Editing a minibinder against a Paenibacillus STAS domain protein

The target was a STAS domain-containing protein from Paenibacillus, possibly just one domain of the full protein. Its binding site combined helical surface with neighbouring loops.

Target sequence: MEATTKFYNEGNIIWVDLEGFASLELTNQKVADLKATLGPHIANQTIVIDSTNLAVFKQEILPVLAECYEIYSKFGRCIMVEAKKTIVNIQLHNTAKKVEGFTGQFVKTTEEAKAILGL

Starting binder, 66 residues: SREAAIGLAKLVARKRFLKETSPTLEDFLEEADVAVEALVQKFGKDPEDKEMIDDRVLEVMNELLA

The two are predicted to dock like this:
Amino acid sequence: MEATTKFYNEGNIIWVDLEGFASLELTNQKVADLKATLGPHIANQTIVIDSTNLAVFKQEILPVLAECYEIYSKFGRCIMVEAKKTIVNIQLHNTAKKVEGFTGQFVKTTEEAKAILGL
Amino acid sequence: SREAAIGLAKLVARKRFLKETSPTLEDFLEEADVAVEALVQKFGKDPEDKEMIDDRVLEVMNELLA
């Protein structure tokens, strides 16, 4: 799995692009990296999780993904871009059902996410 | 519905065939996604059918990738 982070709107928009097969080690590293970027202004920030090129998750990853959803929900706004692969989208939405208080808004394309954000 | 149940049975049978004939796990998953997408497009407008499809897909993936 590769994760790249871009910043827009003077750092108020954090765009995370996720690609490939998640591993437990790399997913735990992503959680740690995300926590390290948290600041006192998180309620004024938007996180975008771009799942476009994600592959199918192994069962062991799904609890860590749920932990990620909890962190995303601490941001003032969370936008979830759906994956190209249908099975992945089923996994993403099922995880959202399991996370009480999940705030993420699913959109189908990066273009929809950009439109919402004025990018 | 009866047609959604038939589609799910075909998906299960296709999964077994793909697992036996696919040269890699990645090739199998790619073919499985194509089959699931087709099933969702054909039956996924009915919320009851969509839920049944999603539940079965998740069950299969959990068993396969455990």
């Amino acid at each position: 799995m590769e994760a790249t982070t871009k910043f827009y709107n003077e750092g108020n928009i954090i765009w995370v692009d996720l690609e490939g097969f998640a591993s437990l080690e790399l997913t735990n590293q992503k959680v740690a990296d995300l926590k390290a970027t948290l600041g006192p202004h998180i309620a004024n920030q938007t996180i975008v999780i771009d799942s476009t090129n994600l592959a199918v998750f192994k069962q062991e990853i799904l609890p860590v993904l749920a932990e990620c959803y909890e962190i995303y929900s601490k941001f003032g706004r969370c936008i979830m871009v759906e994956a190209k692969k249908t099975i992945v989208n089923i996994q993403l939405h099922n995880t959202a059902k399991k996370v009480e208080g999940f705030t993420g808004q699913f959109v189908k394309t990066t273009e929809e996410a950009k439109a919402i954000l004025g990018l | 519905s009866r047609e959604a149940a038939i589609g799910l049975a075909k998906l299960v049978a296709r999964k077994r065939f793909l697992k036996e004939t696919s040269p890699t796990l990645e090739d199998f998953l790619e073919e499985a996604d194509v089959a699931v997408e087709a099933l969702v497009q054909k039956f996924g407008k009915d919320p009851e059918d969509k839920e049944m499809i999603d539940d079965r897909v998740l069950e299969v993936m959990n068993e396969l990738l455990a």

All structures here were modelled, so every binding effect is a prediction rather than a measurement.

At the start, binder helix 2 laid E26 and L29 against target F21, and V36 against target I87. Binder D33 sat against target K85, T86 and I87, hydrogen bonding to the backbone of T86 and I87. On binder helix 3, D54, V57, L58 and M61 together covered target I87, I90, Q91 and N94, while N62 met target Q59 and L65 met target V56 and K58.

Candidate 1 combined P23->G, in a binder loop, with E37->H, in helix 2. The pair likely favored complex formation and became the running best. Position 23 had no lasting target contact either way. Binder E37 had only grazed target T86, whereas histidine hydrogen bonded to it. That bond plausibly helped, though neither edit was tried alone.

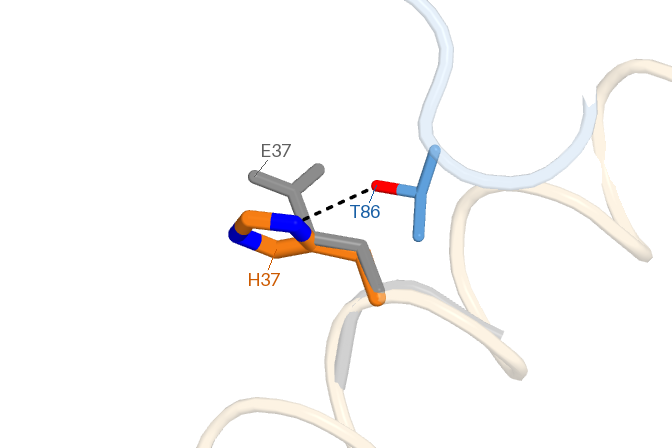
Binder edit E37->H beside target T86, with the old side chain gray, the new one orange and the target residue blue. Each close-up shows one of several predicted models, with close polar atoms joined by dashes; some don't hold up in repeat predictions, and the text doesn't count them.

Candidate 2 carried G7->E in helix 1 and E26->A in helix 2. With these, the binder was expected to bind about as tightly, and neither was kept. Neither position held the target steadily before or after. E26 had already lost its starting contact with target F21, so shortening it probably cost little.

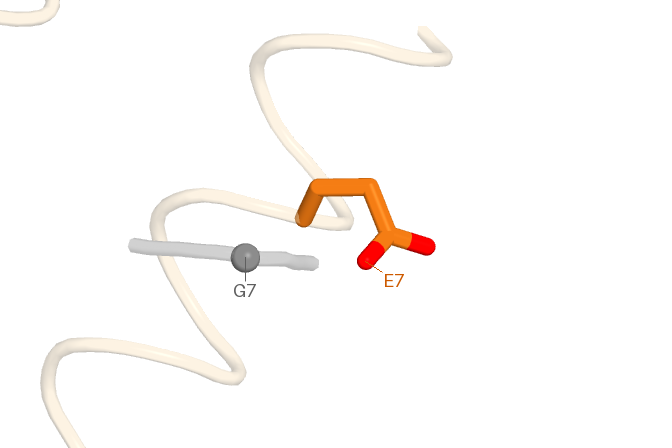
Binder edit G7->E, with no target residue near enough to draw.

Candidate 3 paired S22->Q in the loop with L25->E in helix 2. The predicted effect was much weaker binding, and the pair was dropped. Neither original residue had a steady target contact, and the variant could not be placed reliably on the target, so contacts did not explain the loss.

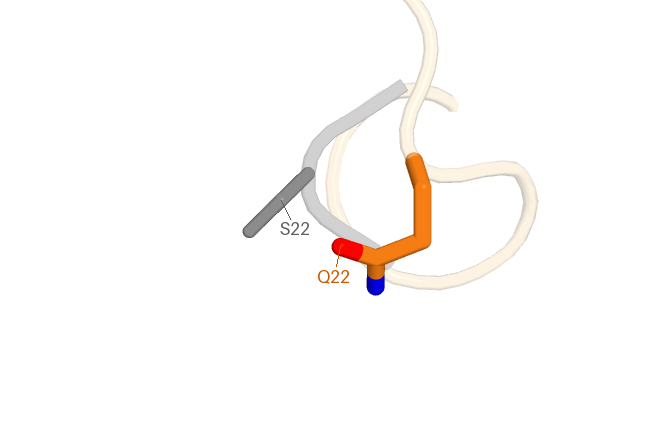
Binder edit S22->Q, overlaid on the earlier design's pose, with no target residue near enough to draw.

Candidate 4 made E20->R in helix 1. Predicted affinity roughly held, and the running best stayed. Neither side chain engaged the target, which may be why reversing the charge mattered so little.

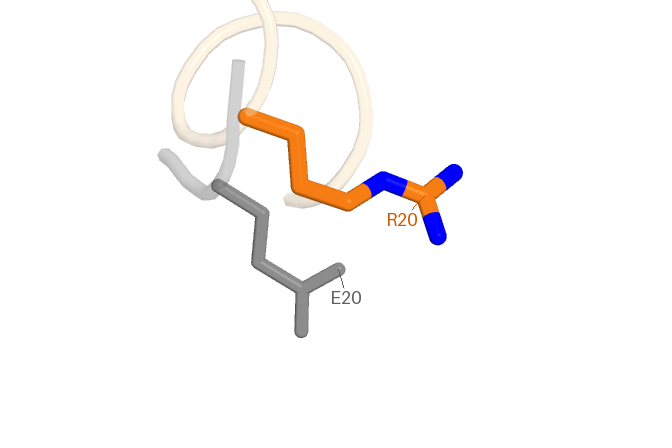
Binder edit E20->R, with no target residue within drawing range.

Candidate 5 made K50->F and L58->V, both in helix 3. This variant was predicted to leave the binder far less able to bind, and was set aside. Binder K50 had only brushed target I90, but L58 had nestled against I90, Q91 and N94. No dependable bound arrangement emerged. Valine is shorter than leucine and less suited to helices, so it may have undone that packing, although the phenylalanine could also have been responsible.

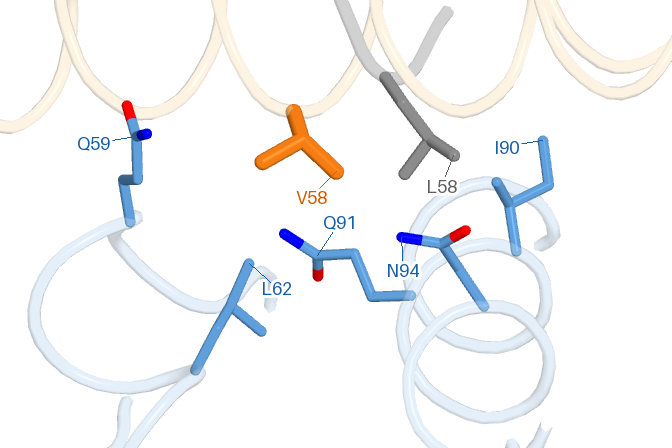
Binder edit L58->V among target Q59, L62, I90, Q91 and N94.

Candidate 6 made L25->E alone. It likely disfavored complex formation strongly and was not kept. The model again found no trustworthy placement, so this edit could have accounted for the loss in candidate 3. Since L25 had no stable target contact, the cause remained unclear.

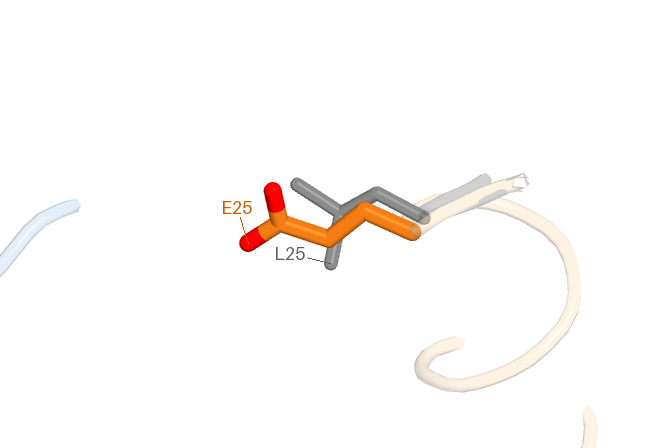
Binder edit L25->E, overlaid on the earlier design's pose, with no target residue near enough to draw.

Candidate 7 combined D54->Y and M61->A in helix 3. With these, the binder was expected to bind far less tightly, and both were discarded. Binder D54 had rested on target I90 and M61 on target I87, while the variant's position was uncertain. Tyrosine may have crowded I90, or alanine may have left I87 uncovered.

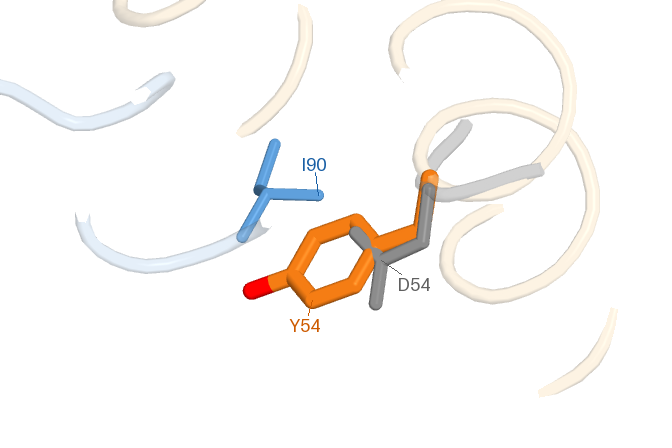
Binder edit D54->Y beside target I90.

Candidate 8 made D54->N. The predicted effect was weaker binding, so aspartate stayed. Asparagine lay against target I90 just as aspartate had, leaving no explanation in the contacts. The side chains are similar in size, which suggested that the negative charge mattered.

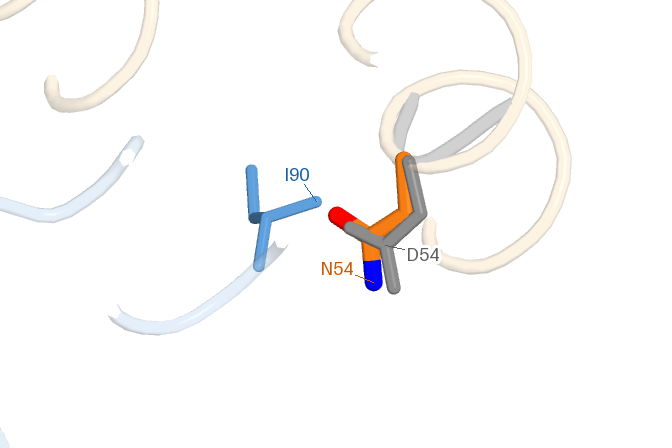
Binder edit D54->N beside target I90.

Candidate 9 made K15->L in helix 1. As a result, predicted affinity increased greatly, and this became the running best. Neither residue touched the target steadily. Elsewhere, binder V57 lost its contacts with target I87 and I90, and binder L65 left target K58, so contacts did not explain the gain. Leucine may have steadied the binder's own helical bundle.

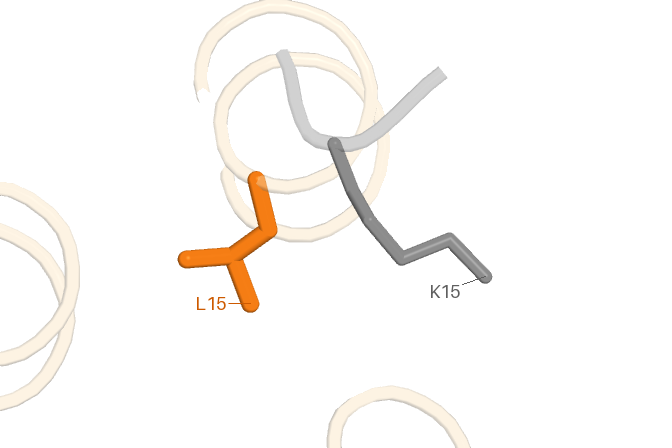
Binder edit K15->L, with no target residue near enough to draw.

Candidate 10 made G7->E alone. The variant was expected to leave the binder about as able to bind, and was not carried forward. As in candidate 2, neither glycine nor glutamate at this helix 1 position made lasting contact with the target.

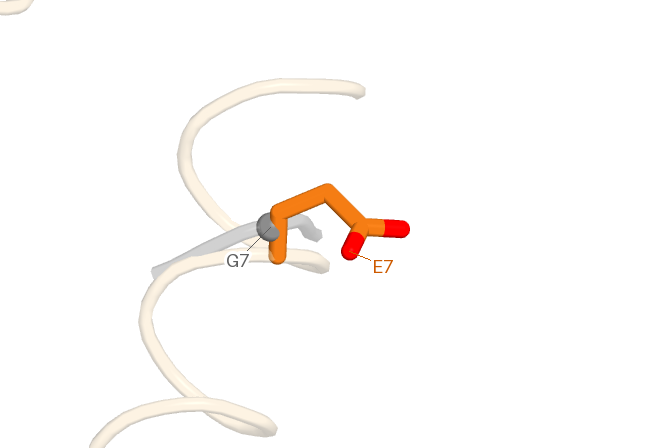
Binder edit G7->E, with no target residue within drawing range.

Candidate 11 joined L25->E in helix 2 with D55->Q and N62->A in helix 3. Together they likely favored complex formation, and all three entered the running best. Where L25 and D55 had lacked steady partners, binder E25 formed a salt bridge with target K58, and the longer, neutral Q55 hydrogen bonded to target N94. Binder A62 kept the contact with target Q59. Elsewhere, binder E51 gained a salt bridge with target K97, and V57 returned to target I90.

The new polar pairings offered a plausible reason, but no single edit could be credited. L25->E had been very damaging earlier, so its effect apparently depended on context, which now included L15, Q55 and A62.

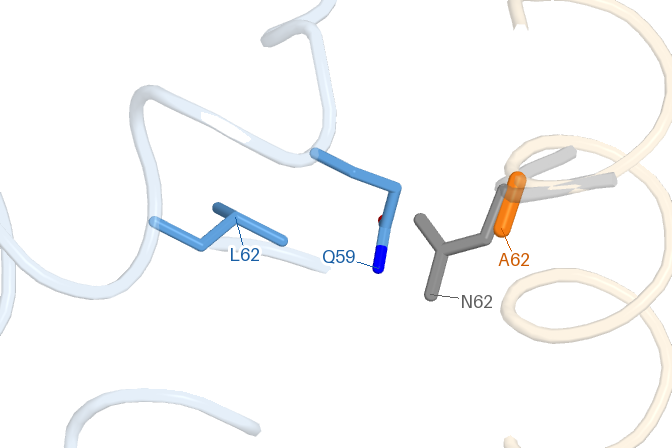
Binder edit N62->A near target Q59 and L62.

Candidate 12 carried L29->Y in helix 2 and V57->E in helix 3. With these, the binder was expected to bind far less tightly, and the running best stayed. Tyrosine kept leucine's contacts with target F21 and V56. Glutamate lay against target I87 as well as I90, placing a charge on hydrophobic side chains, which was probably costly. Binder D33 also stopped packing against target T86, M61 left target I87, and Q55 lost its bond to target N94. The bulkier tyrosine could have shared in that disturbance.

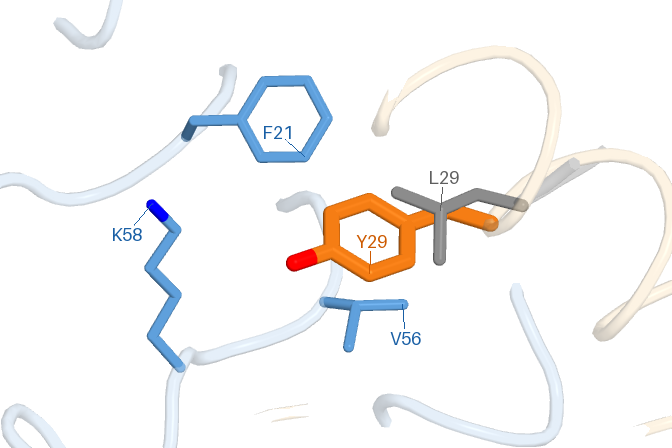
Binder edit L29->Y near target F21, V56 and K58.

Candidate 13 made A62->Y in helix 3. Binding was predicted to be neither much stronger nor much weaker, so alanine stayed. Tyrosine still met target Q59, reached target L62 and hydrogen bonded to target Q91, while binder V57 slipped off target I90. The gains and the loss may have cancelled.

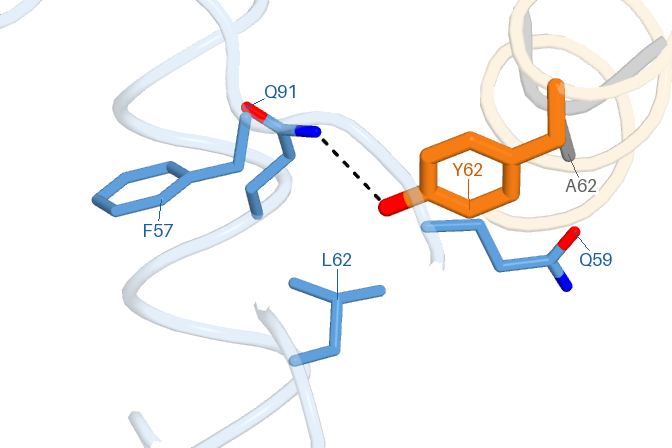
Binder edit A62->Y among target F57, Q59, L62 and Q91.

Candidate 14 made A32->L, D33->Q and V36->M, all in helix 2. As a result, predicted affinity decreased sharply, and none was kept. Binder L32 pressed on target I87, which alanine had only skimmed, and M36 stayed on I87. Q33 still touched target K85 and I87 but lacked aspartate's hydrogen bonds to the T86 and I87 backbone. Binder M61 gained target Q91 and L65 gained target V56, yet the salt bridges to target K58 and K97 and the bond to N94 disappeared.

A short carboxylate suits the exposed backbone amides at the start of a helix, where target T86 and I87 sat. Losing that anchor was one reasonable explanation, and added bulk around I87 was another.

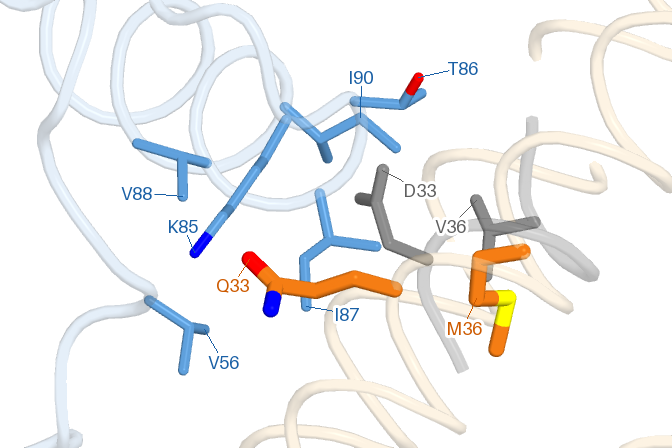
Binder edits D33->Q and V36->M near target V56, K85, T86, I87, V88 and I90.

Candidate 15 made E51->D in helix 3. The variant was predicted to leave the binder about as able to bind, and glutamate stayed. Aspartate preserved the salt bridge with target K97, suggesting that this flexible lysine could accommodate either length of acid.

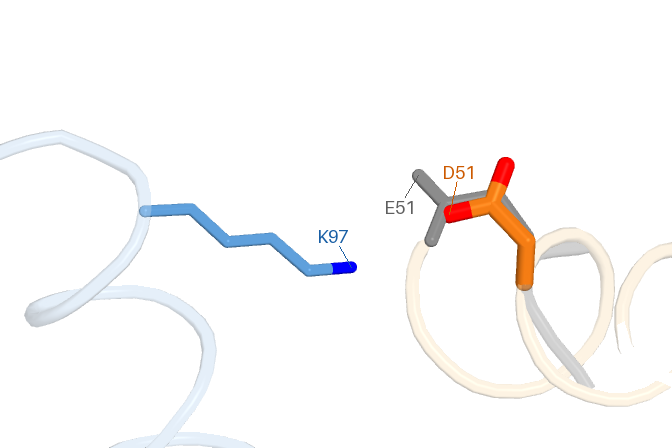
Binder edit E51->D beside target K97.

Candidate 16 combined E25->Y and H37->G in helix 2 with V57->S in helix 3. The set likely disfavored complex formation and was dropped. Binder Y25 traded the salt bridge with target K58 for packing against F21, G37 lost the hydrogen bond to target T86, and S57 no longer held target I90. Binder E26 regained target F21, while D33 stopped packing against target I87. Any of these losses could have contributed, as could glycine's tendency to loosen a helix.

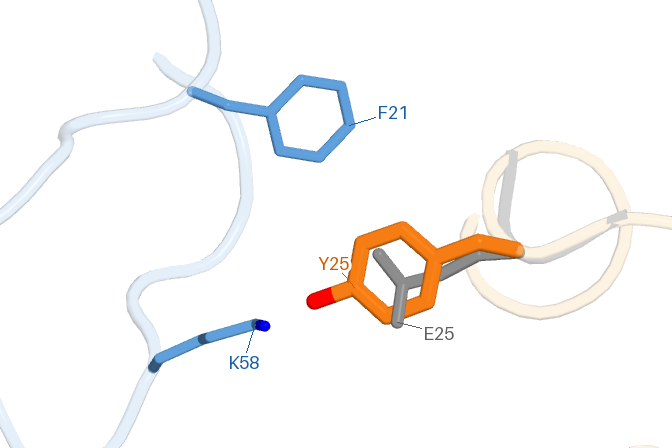
Binder edit E25->Y near target F21 and K58.

The best design overall was candidate 11, carrying K15->L, P23->G, L25->E, E37->H, D55->Q and N62->A. It was predicted to bind far better than the start, and its interface was modelled with confidence.

Final binder: SREAAIGLAKLVARLRFLKETSGTEEDFLEEADVAVHALVQKFGKDPEDKEMIDQRVLEVMAELLA

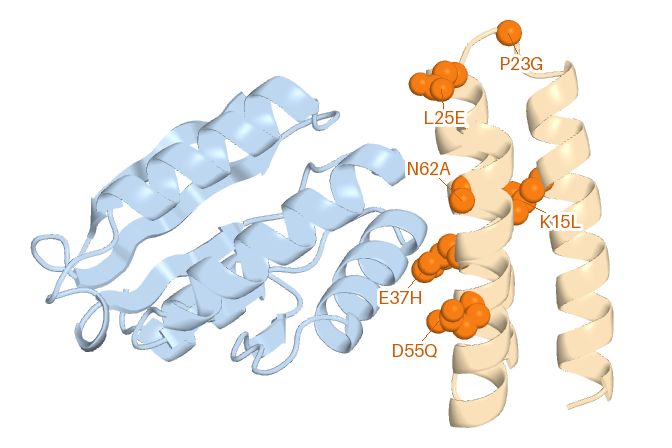
The whole final complex, with the target pale blue, the binder pale orange and side chains that differ from the start as orange spheres.

The predictions favored a hydrophobic centre, with binder V36 and M61 on target I87, V57 and L58 on target I90, and L29 on target F21 and V56. Binder D33 anchored the backbone of target T86 and I87, and aspartate was preferred to asparagine at binder position 54. Around that centre, the favored design offered polar partners: H37 for target T86, Q55 for target N94, an acid of either length at 51 for target K97, and E25 for target K58, the last tolerated only in designs that also had L15, Q55 and A62. Binder position 62 accepted alanine or tyrosine, and leucine at 15 gave a large predicted gain without steady target contact.

The predictions went against designs that shortened binder L58 or M61, put a charged or polar residue at 57, placed tyrosine at 29 or 54, or replaced D33 while enlarging its neighbours. Those changes all came in combinations, so they marked patterns to avoid more firmly than they implicated any single residue.